The surface this binder covers lies on the beta subunit of bacterial biphenyl 2,3-dioxygenase. It is a stretch of helix with a leucine among several arginines, bordered on one side by acidic residues and on the other by a loop carrying aromatic side chains.

Here is the target: MISPELEREVVTFLLREAELLDEGRYQEWLALLTEDVRYIVPVQVTGEVETEQEVSMNHLDEDRASLELRIRRLETPYAWAERPRSRTRHFLSNIRVYPGERADEVLVRSNLLLVRSRGDDSQAEWISGERQDLLRRVNGEWRLARRVVVLDHSVVPVRSLSMLL

And here is the starting design, a 66-residue minibinder: MEEILERPDLTPEQRYDLLDALFEAMLAILKRRRENNGIFTEADYKEFMRLYRLYDRNVAKIERRR

The predicted pose of the binder on its target:
């Protein structure tokens, strides 16, 4: 049974994380991750899952080092300097906190709606899915140890995967 | 090696494609590192560092043109 105090700490962590991502504070976001972090966005198959290989396919499968490299690219002006700056907004809802297998860990499921707006574009793009997170307490502070984002979309534009979910 | 940085005939689109190729090559090395218990082989470390320096030099060229 998760205490209300623990639940509040987890929600506070997720809200701070979303703030950092939406403000482009990527180095501060990296500080919220464990050294052994894994970040996975599996490929979703429409209809029945036909093979075990289809279940194991991923759009993204990252560790801390590859996330650092991806952030380096996000911070590089060449990718965004020729285009209007876009904004992201992470909306989190239906947050559910469960005990982890270890006393210093919790499991968290949440609904994610990520909206991206380009400068003067009146149309926004969105992506939705469920985050399945493992949080670990390290030196008294919560850190993200694993995130699996199960997207509601079977076909995901490549540009949508450049955003941190 | 460094010849890519010295090519005067690269279009902006070609330069972005080069940077993406360098990025993907570095990601592949990081995946091998992960499969090797988080440890680079000496060859992979040298190649990663070389690619990373090439990447940074190319980014610096784009930033100066702004």
């Amino acid at each position: 049974m998760i205490s209300p105090e623990l639940e509040r700490e987890v929600v506070t962590f997720l809200l701070r994380e979303a703030e950092l991502l939406d403000e482009g504070r990527y180095q501060e976001w990296l500080a919220l991750l464990t050294e052994d972090v894994r970040y996975i966005v599996p490929v979703q198959v429409t209809g029945e899952v036909e093979t075990e290989q289809e279940v194991s396919m991923n759009h993204l499968d990252e560790d801390r080092a590859s996330l650092e490299l991806r952030i380096r690219r996000l911070e590089t002006p060449y990718a965004w300097a020729e285009r209007p700056r876009s904004r992201t907004r992470h909306f989190l809802s239906n947050i559910r906190v469960y005990p982890g297998e270890r006393a210093d860990e919790v499991l968290v499921r949440s609904n994610l709606l990520l909206v991206r707006s380009r400068g003067d574009d009146s149309q926004a793009e969105w992506i939705s899915g469920e985050r399945q997170d493992l949080l670990r307490r390290v030196n008294g502070e919560w850190r993200l140890a694993r995130r699996v984002v199960v997207l509601d979309h079977s076909v995901v534009p490549v540009r949508s995967l450049s955003m941190l979910l | 090696m460094e010849e890519i940085l010295e090519r005067p005939d690269l279009t902006p689109e070609q330069r972005y494609d080069l940077l993406d190729a360098l990025f993907e090559a570095m990601l592949a090395i990081l995946k091998r590192r992960r499969e090797n218990n988080g440890i680079f082989t000496e060859a992979d470390y040298k190649e990663f560092m070389r690619l990373y320096r090439l990447y940074d030099r190319n980014v610096a060229k784009i930033e100066r043109r702004r």

Nothing here has been tested at the bench: the structures and all effects on binding are computed.

The binder's second helix runs along the target, placing F23, M26, L27 and L30 around the target's L69. On either side, D20 forms a salt bridge with the target's R73, and R34 with its D63. From the third helix, Y55 hydrogen-bonds to the target's T76 and D56 pairs with its R72. Every mutation is in the binder, and each variant is compared with the working design, the best one so far.

We begin with L27→G, L30→R and E63→D, which together are predicted to weaken binding severely. The two leucines cover the target's S66 and L69, and the binder's E63 touches the target's P77, but the variant cannot be placed reliably. Stripping one leucine and putting a charge in place of the other may spoil a nonpolar patch, though no single mutation can be blamed.

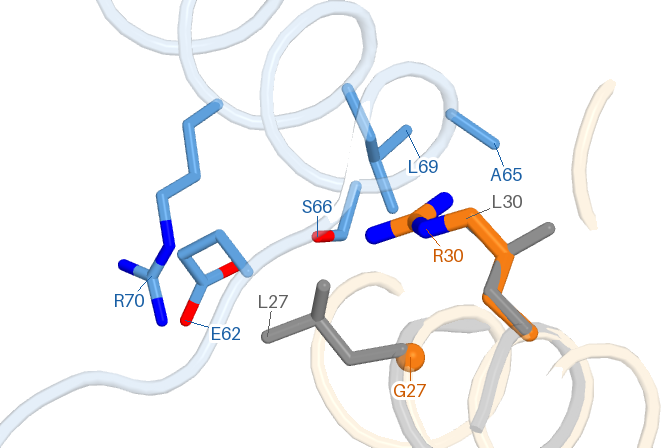
L27→G and L30→R, laid onto the earlier pose near the target's A65, S66 and L69, with old side chains gray, new ones orange and target residues blue. Throughout, dashed lines are the polar contacts of just the one model drawn; the text counts only contacts that most of the models share.

With D20→N, F23→L and R66→H, the modelled interaction gets weaker. Neutral N20 gives up the salt bridge to the target's R73, and the smaller L23 keeps the target's L69 and R73 but loses R70. The binder's position 66 has no lasting contact either way. Lost charge and lost packing could both contribute.

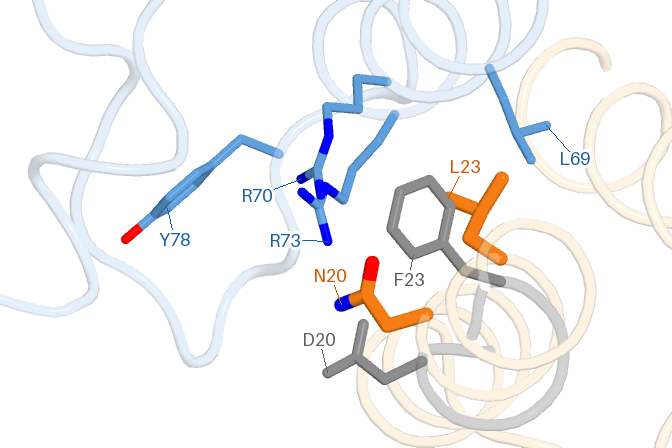
D20→N and F23→L beside the target's L69, R70 and R73.

Next, R34→L is predicted to destabilize the complex greatly. In the second helix, R34 lies against the target's R38 despite their like charges, hydrogen-bonds to the D61 backbone and pairs with D63. Leucine only touches D63, and new salt bridges elsewhere do not compensate. A shorter, branched side chain probably lacks the reach.

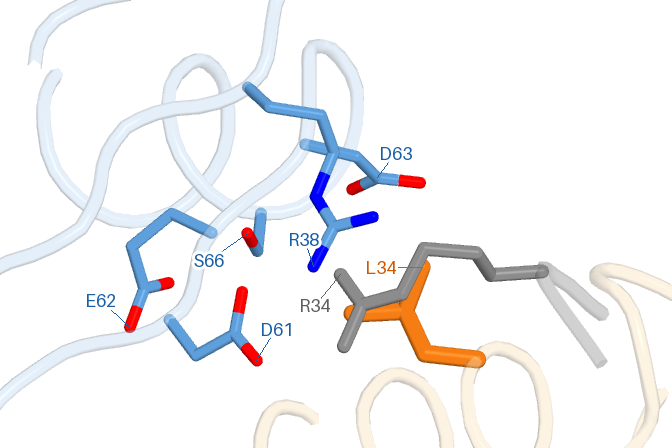
R34→L among the target's R38, D61 and D63.

At the same position, R34→N makes the modelled interaction much weaker. No dependable arrangement emerges to replace arginine's contacts with the target's R38, D61 and D63. Asparagine can hydrogen-bond but is short, which again suggests that length matters.

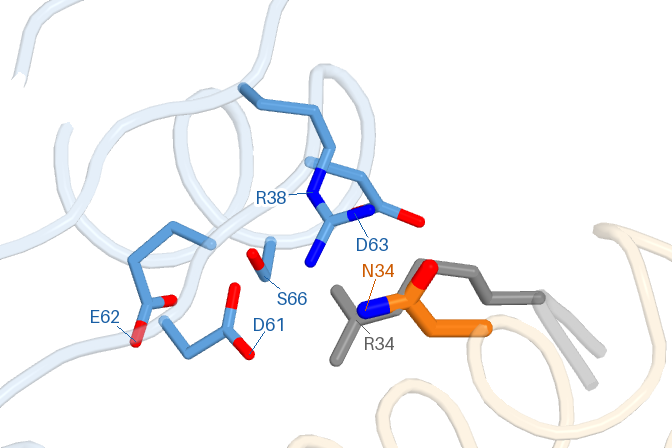
R34→N near the target's R38, D61 and D63.

Now take P12→D, Y16→D and R65→S, a combination predicted to strengthen binding. Early in the second helix, P12 has no regular partner and Y16 rests on the target's Y78. Afterwards, D12 lies against the target's A79 and W80, while D16 keeps Y78 and hydrogen-bonds to the backbone of A79 and W80. A carboxylate suits a loop's exposed amide groups, although the credit cannot be divided. The binder's position 65 stays clear of the target. All three mutations enter the working design.

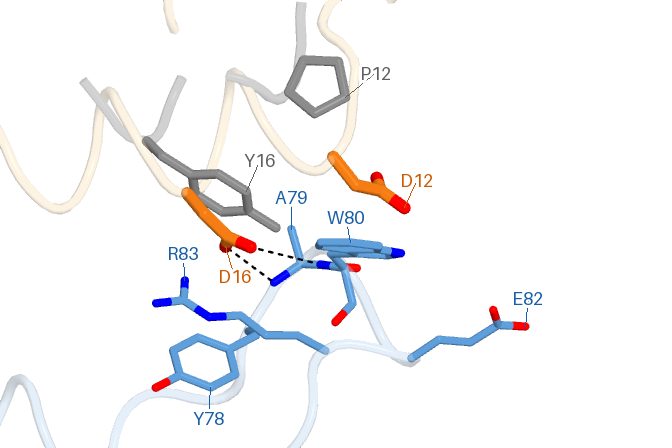
P12→D and Y16→D at the target's Y78, A79 and W80.

F23→Y is predicted to stabilize the complex, and we carry it forward. Both rings sit against the target's L69, R70 and R73, so the contacts do not explain the gain. Perhaps a hydroxyl makes the ring's edge more comfortable among charged neighbours.

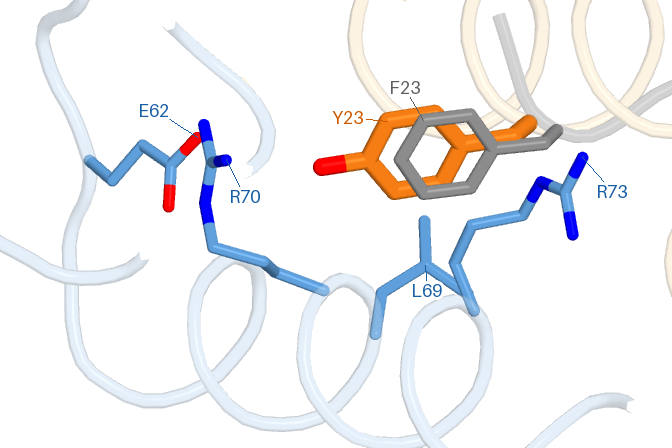
F23→Y against the target's L69, R70 and R73.

In the third helix, F48→Y leaves the modelled interaction about the same. Phenylalanine has no persistent partner on the target, and tyrosine only grazes L69, probably too lightly to matter. We keep F48.

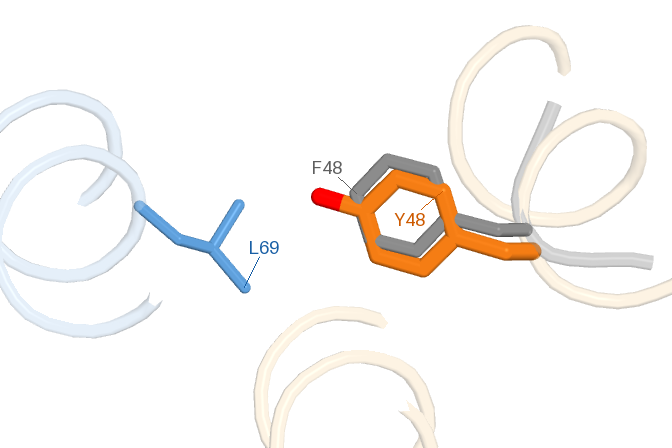
F48→Y near the target's L69.

Combining D16→P, M26→R and Y52→H is predicted to destabilize the complex severely. In the working design, D16 holds the target's loop, M26 covers its L69, and Y52 brushes L69 and R72. The variant finds no convincing position. Proline removes the carboxylate and can distort a helix, while arginine brings charge to a nonpolar contact; either might be responsible.

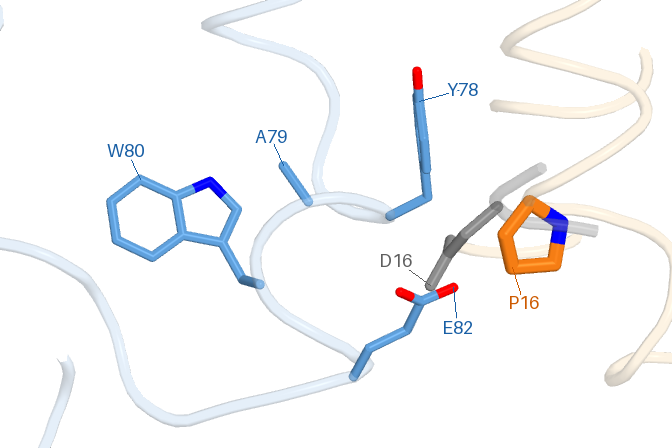
D16→P beside the target's Y78, A79 and W80.

V59→I adds just one carbon to the third helix, and the modelled interaction gets much weaker. Valine rests on the target's T76, whereas isoleucine meets R72 and R73. The binder's D16 also turns to R73, losing its hydrogen bond to A79, and D12 leaves the loop. The extra bulk may shift how the binder sits, though these changes hardly explain so large a loss.

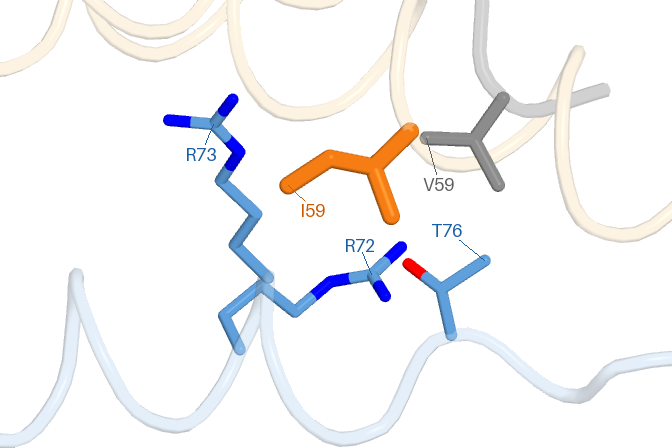
V59→I by the target's R72, R73 and T76.

One turn back along that helix, Y55→F is predicted to weaken binding. The ring still lies against the target's R72 and R73, but both the hydrogen bond and the packing with T76 disappear. The hydroxyl seems to be what ties this residue to the threonine.

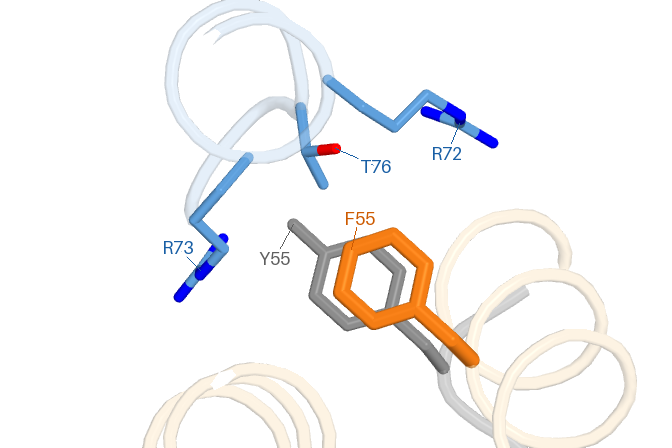
Y55→F with the target's R72, R73 and T76.

For D17→Q, predicted binding is essentially unchanged. Neither side chain at this second-helix position engages the target consistently, so the charge appears to matter little. D17 stays.

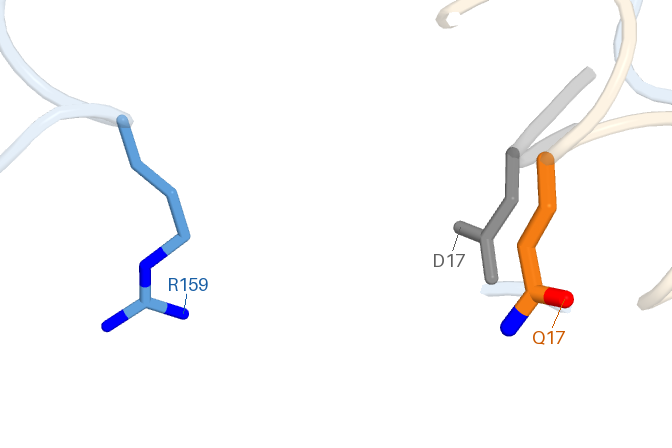
D17→Q with the target's R159.

When we make D20→G, the modelled interaction gets weaker. The salt bridge to the target's R73 is gone, and although the binder's D16 picks up that arginine, Y55 stops packing against the target's T76. This supports a role for the acid at position 20, though glycine may also loosen the helix.

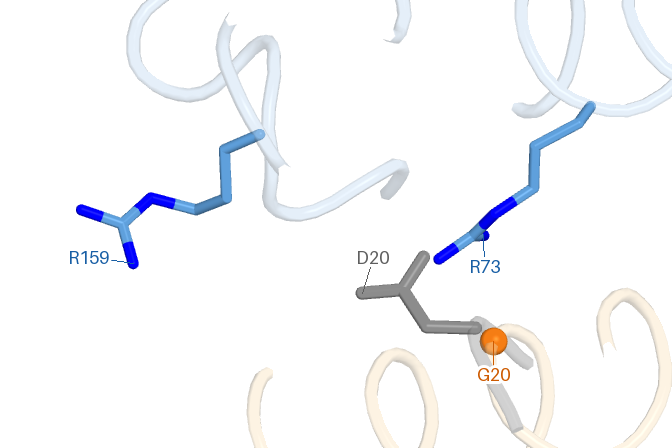
D20→G with the target's R73 and R159.

In the middle of the second helix, L27→Q is predicted to strengthen binding. Glutamine preserves leucine's packing against the target's S66 and L69 and adds hydrogen bonds to the serine's side chain and backbone. The binder's R34 now hydrogen-bonds to that serine too. An amide on a long stem plausibly suits this boundary between polar and nonpolar surface. Q27 joins the working design.

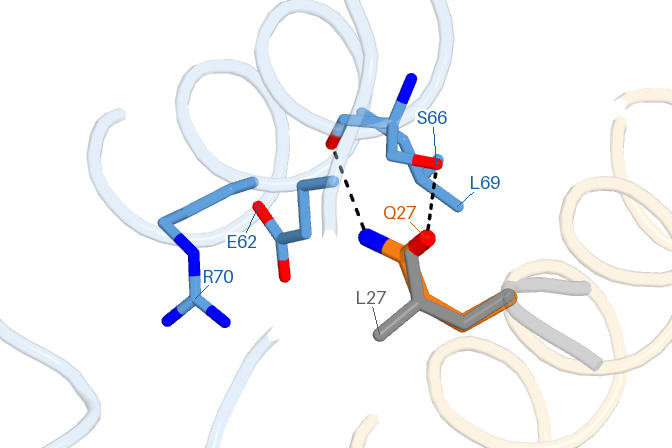
L27→Q at the target's S66 and L69.

Y23→W is predicted to destabilize the complex sharply. Tyrosine fits against the target's L69, R70 and R73, but with tryptophan no trustworthy pose is found. The double ring may be too large for that space.

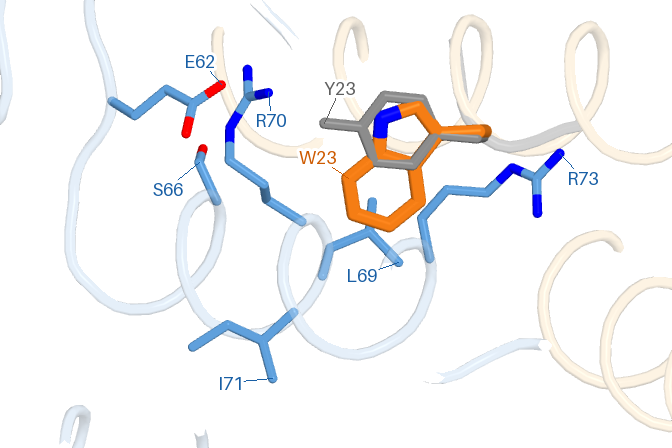
Y23→W, laid onto the earlier pose, with the target's L69, R70 and R73.

Lengthening an acid with D16→E is predicted to weaken binding. Glutamate still touches the target's Y78 but loses the backbone hydrogen bonds to A79 and W80, and the binder's R15 and I62 lose loop contacts as well. With the charge unchanged, the placement of the carboxylate is the likely cause.

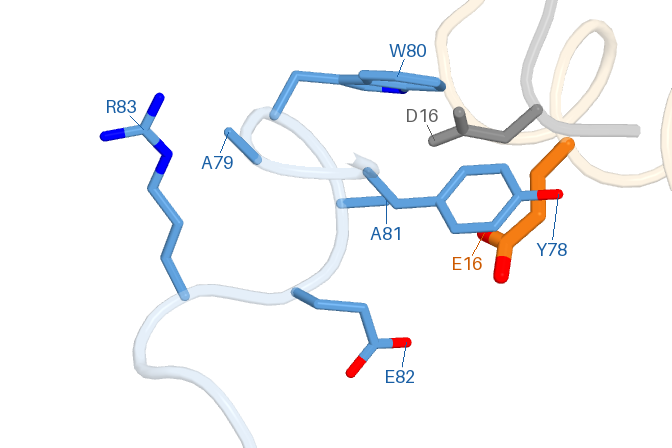
D16→E at the target's Y78, A79 and W80.

After R34→M, the modelled interaction holds roughly steady. Methionine gives up arginine's hydrogen bonds yet lies against the target's R38, D61 and D63, while the binder's R33 pairs with D63. That pairing also appears with leucine, so a long, flexible side chain looks like the better explanation, although the working design has changed in between. We retain R34.

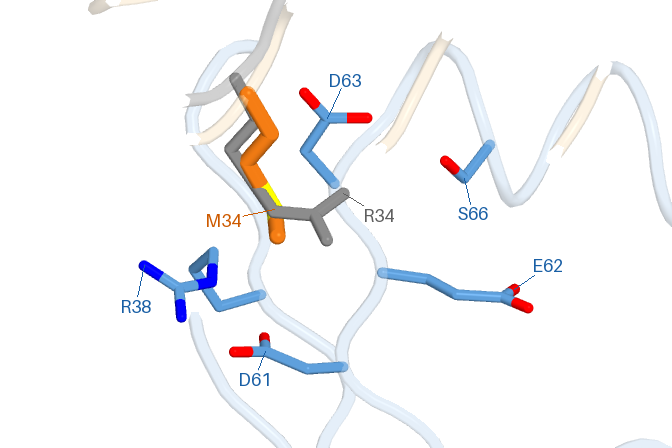
R34→M among the target's R38, D61 and D63.

D12→W is predicted to leave the complex about as stable as before. Aspartate touches the target's A79 and W80; tryptophan instead meets Y78, E82 and R83 and hydrogen-bonds to the E82 backbone. The binder's D16 meanwhile trades A79 for bonds to the target's R73 and Y78. Gains and losses apparently cancel, and D12 remains.

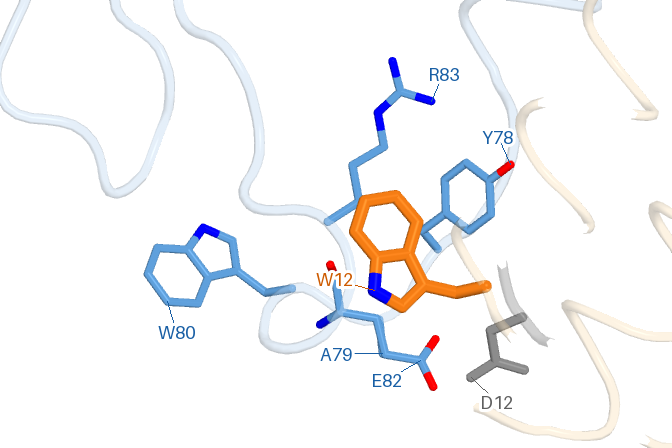
D12→W near the target's Y78, E82 and R83.

The best design overall therefore carries P12→D, Y16→D, F23→Y, L27→Q and R65→S. It is predicted to bind much more strongly than the starting design, with a confidently modelled interface.

Its sequence is: MEEILERPDLTDEQRDDLLDALYEAMQAILKRRRENNGIFTEADYKEFMRLYRLYDRNVAKIERSR

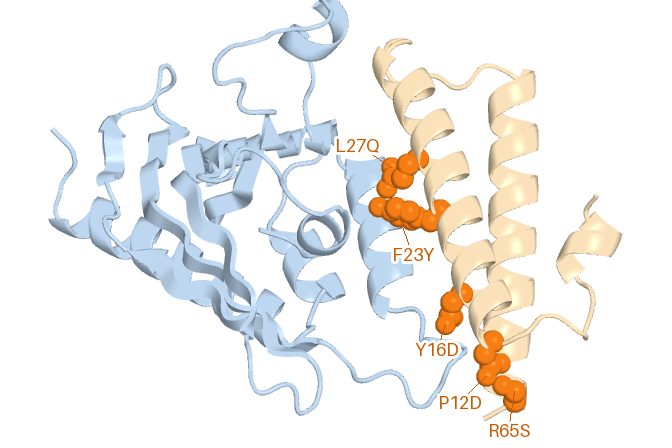
The whole final complex, with the target pale blue, the binder pale orange and side chains that differ from the start as orange spheres.

So what does this target want? The predictions favor a helix that covers its L69, here with M26 and L30, alongside a tyrosine at binder position 23 against R70 and R73 and a glutamine at 27 bonding to S66. They favor aspartate at 16 for the backbone of the target's loop, aspartate at 20 for R73, and a long side chain, arginine or methionine, at 34. On the third helix they favor tyrosine at 55 for the target's T76 and valine at 59; D56 pairs with the target's R72 but is never varied. Binder positions 12, 17 and 48 tolerate the substitutions tried.

The predictions argue against extra bulk at 23 or 59, a longer acid at 16, glycine at 20, leucine or asparagine at 34, and dropping the hydroxyl at 55. They also caution against proline at 16, glycine at 27 and arginine at 26 or 30, although those appear only in combination with other mutations.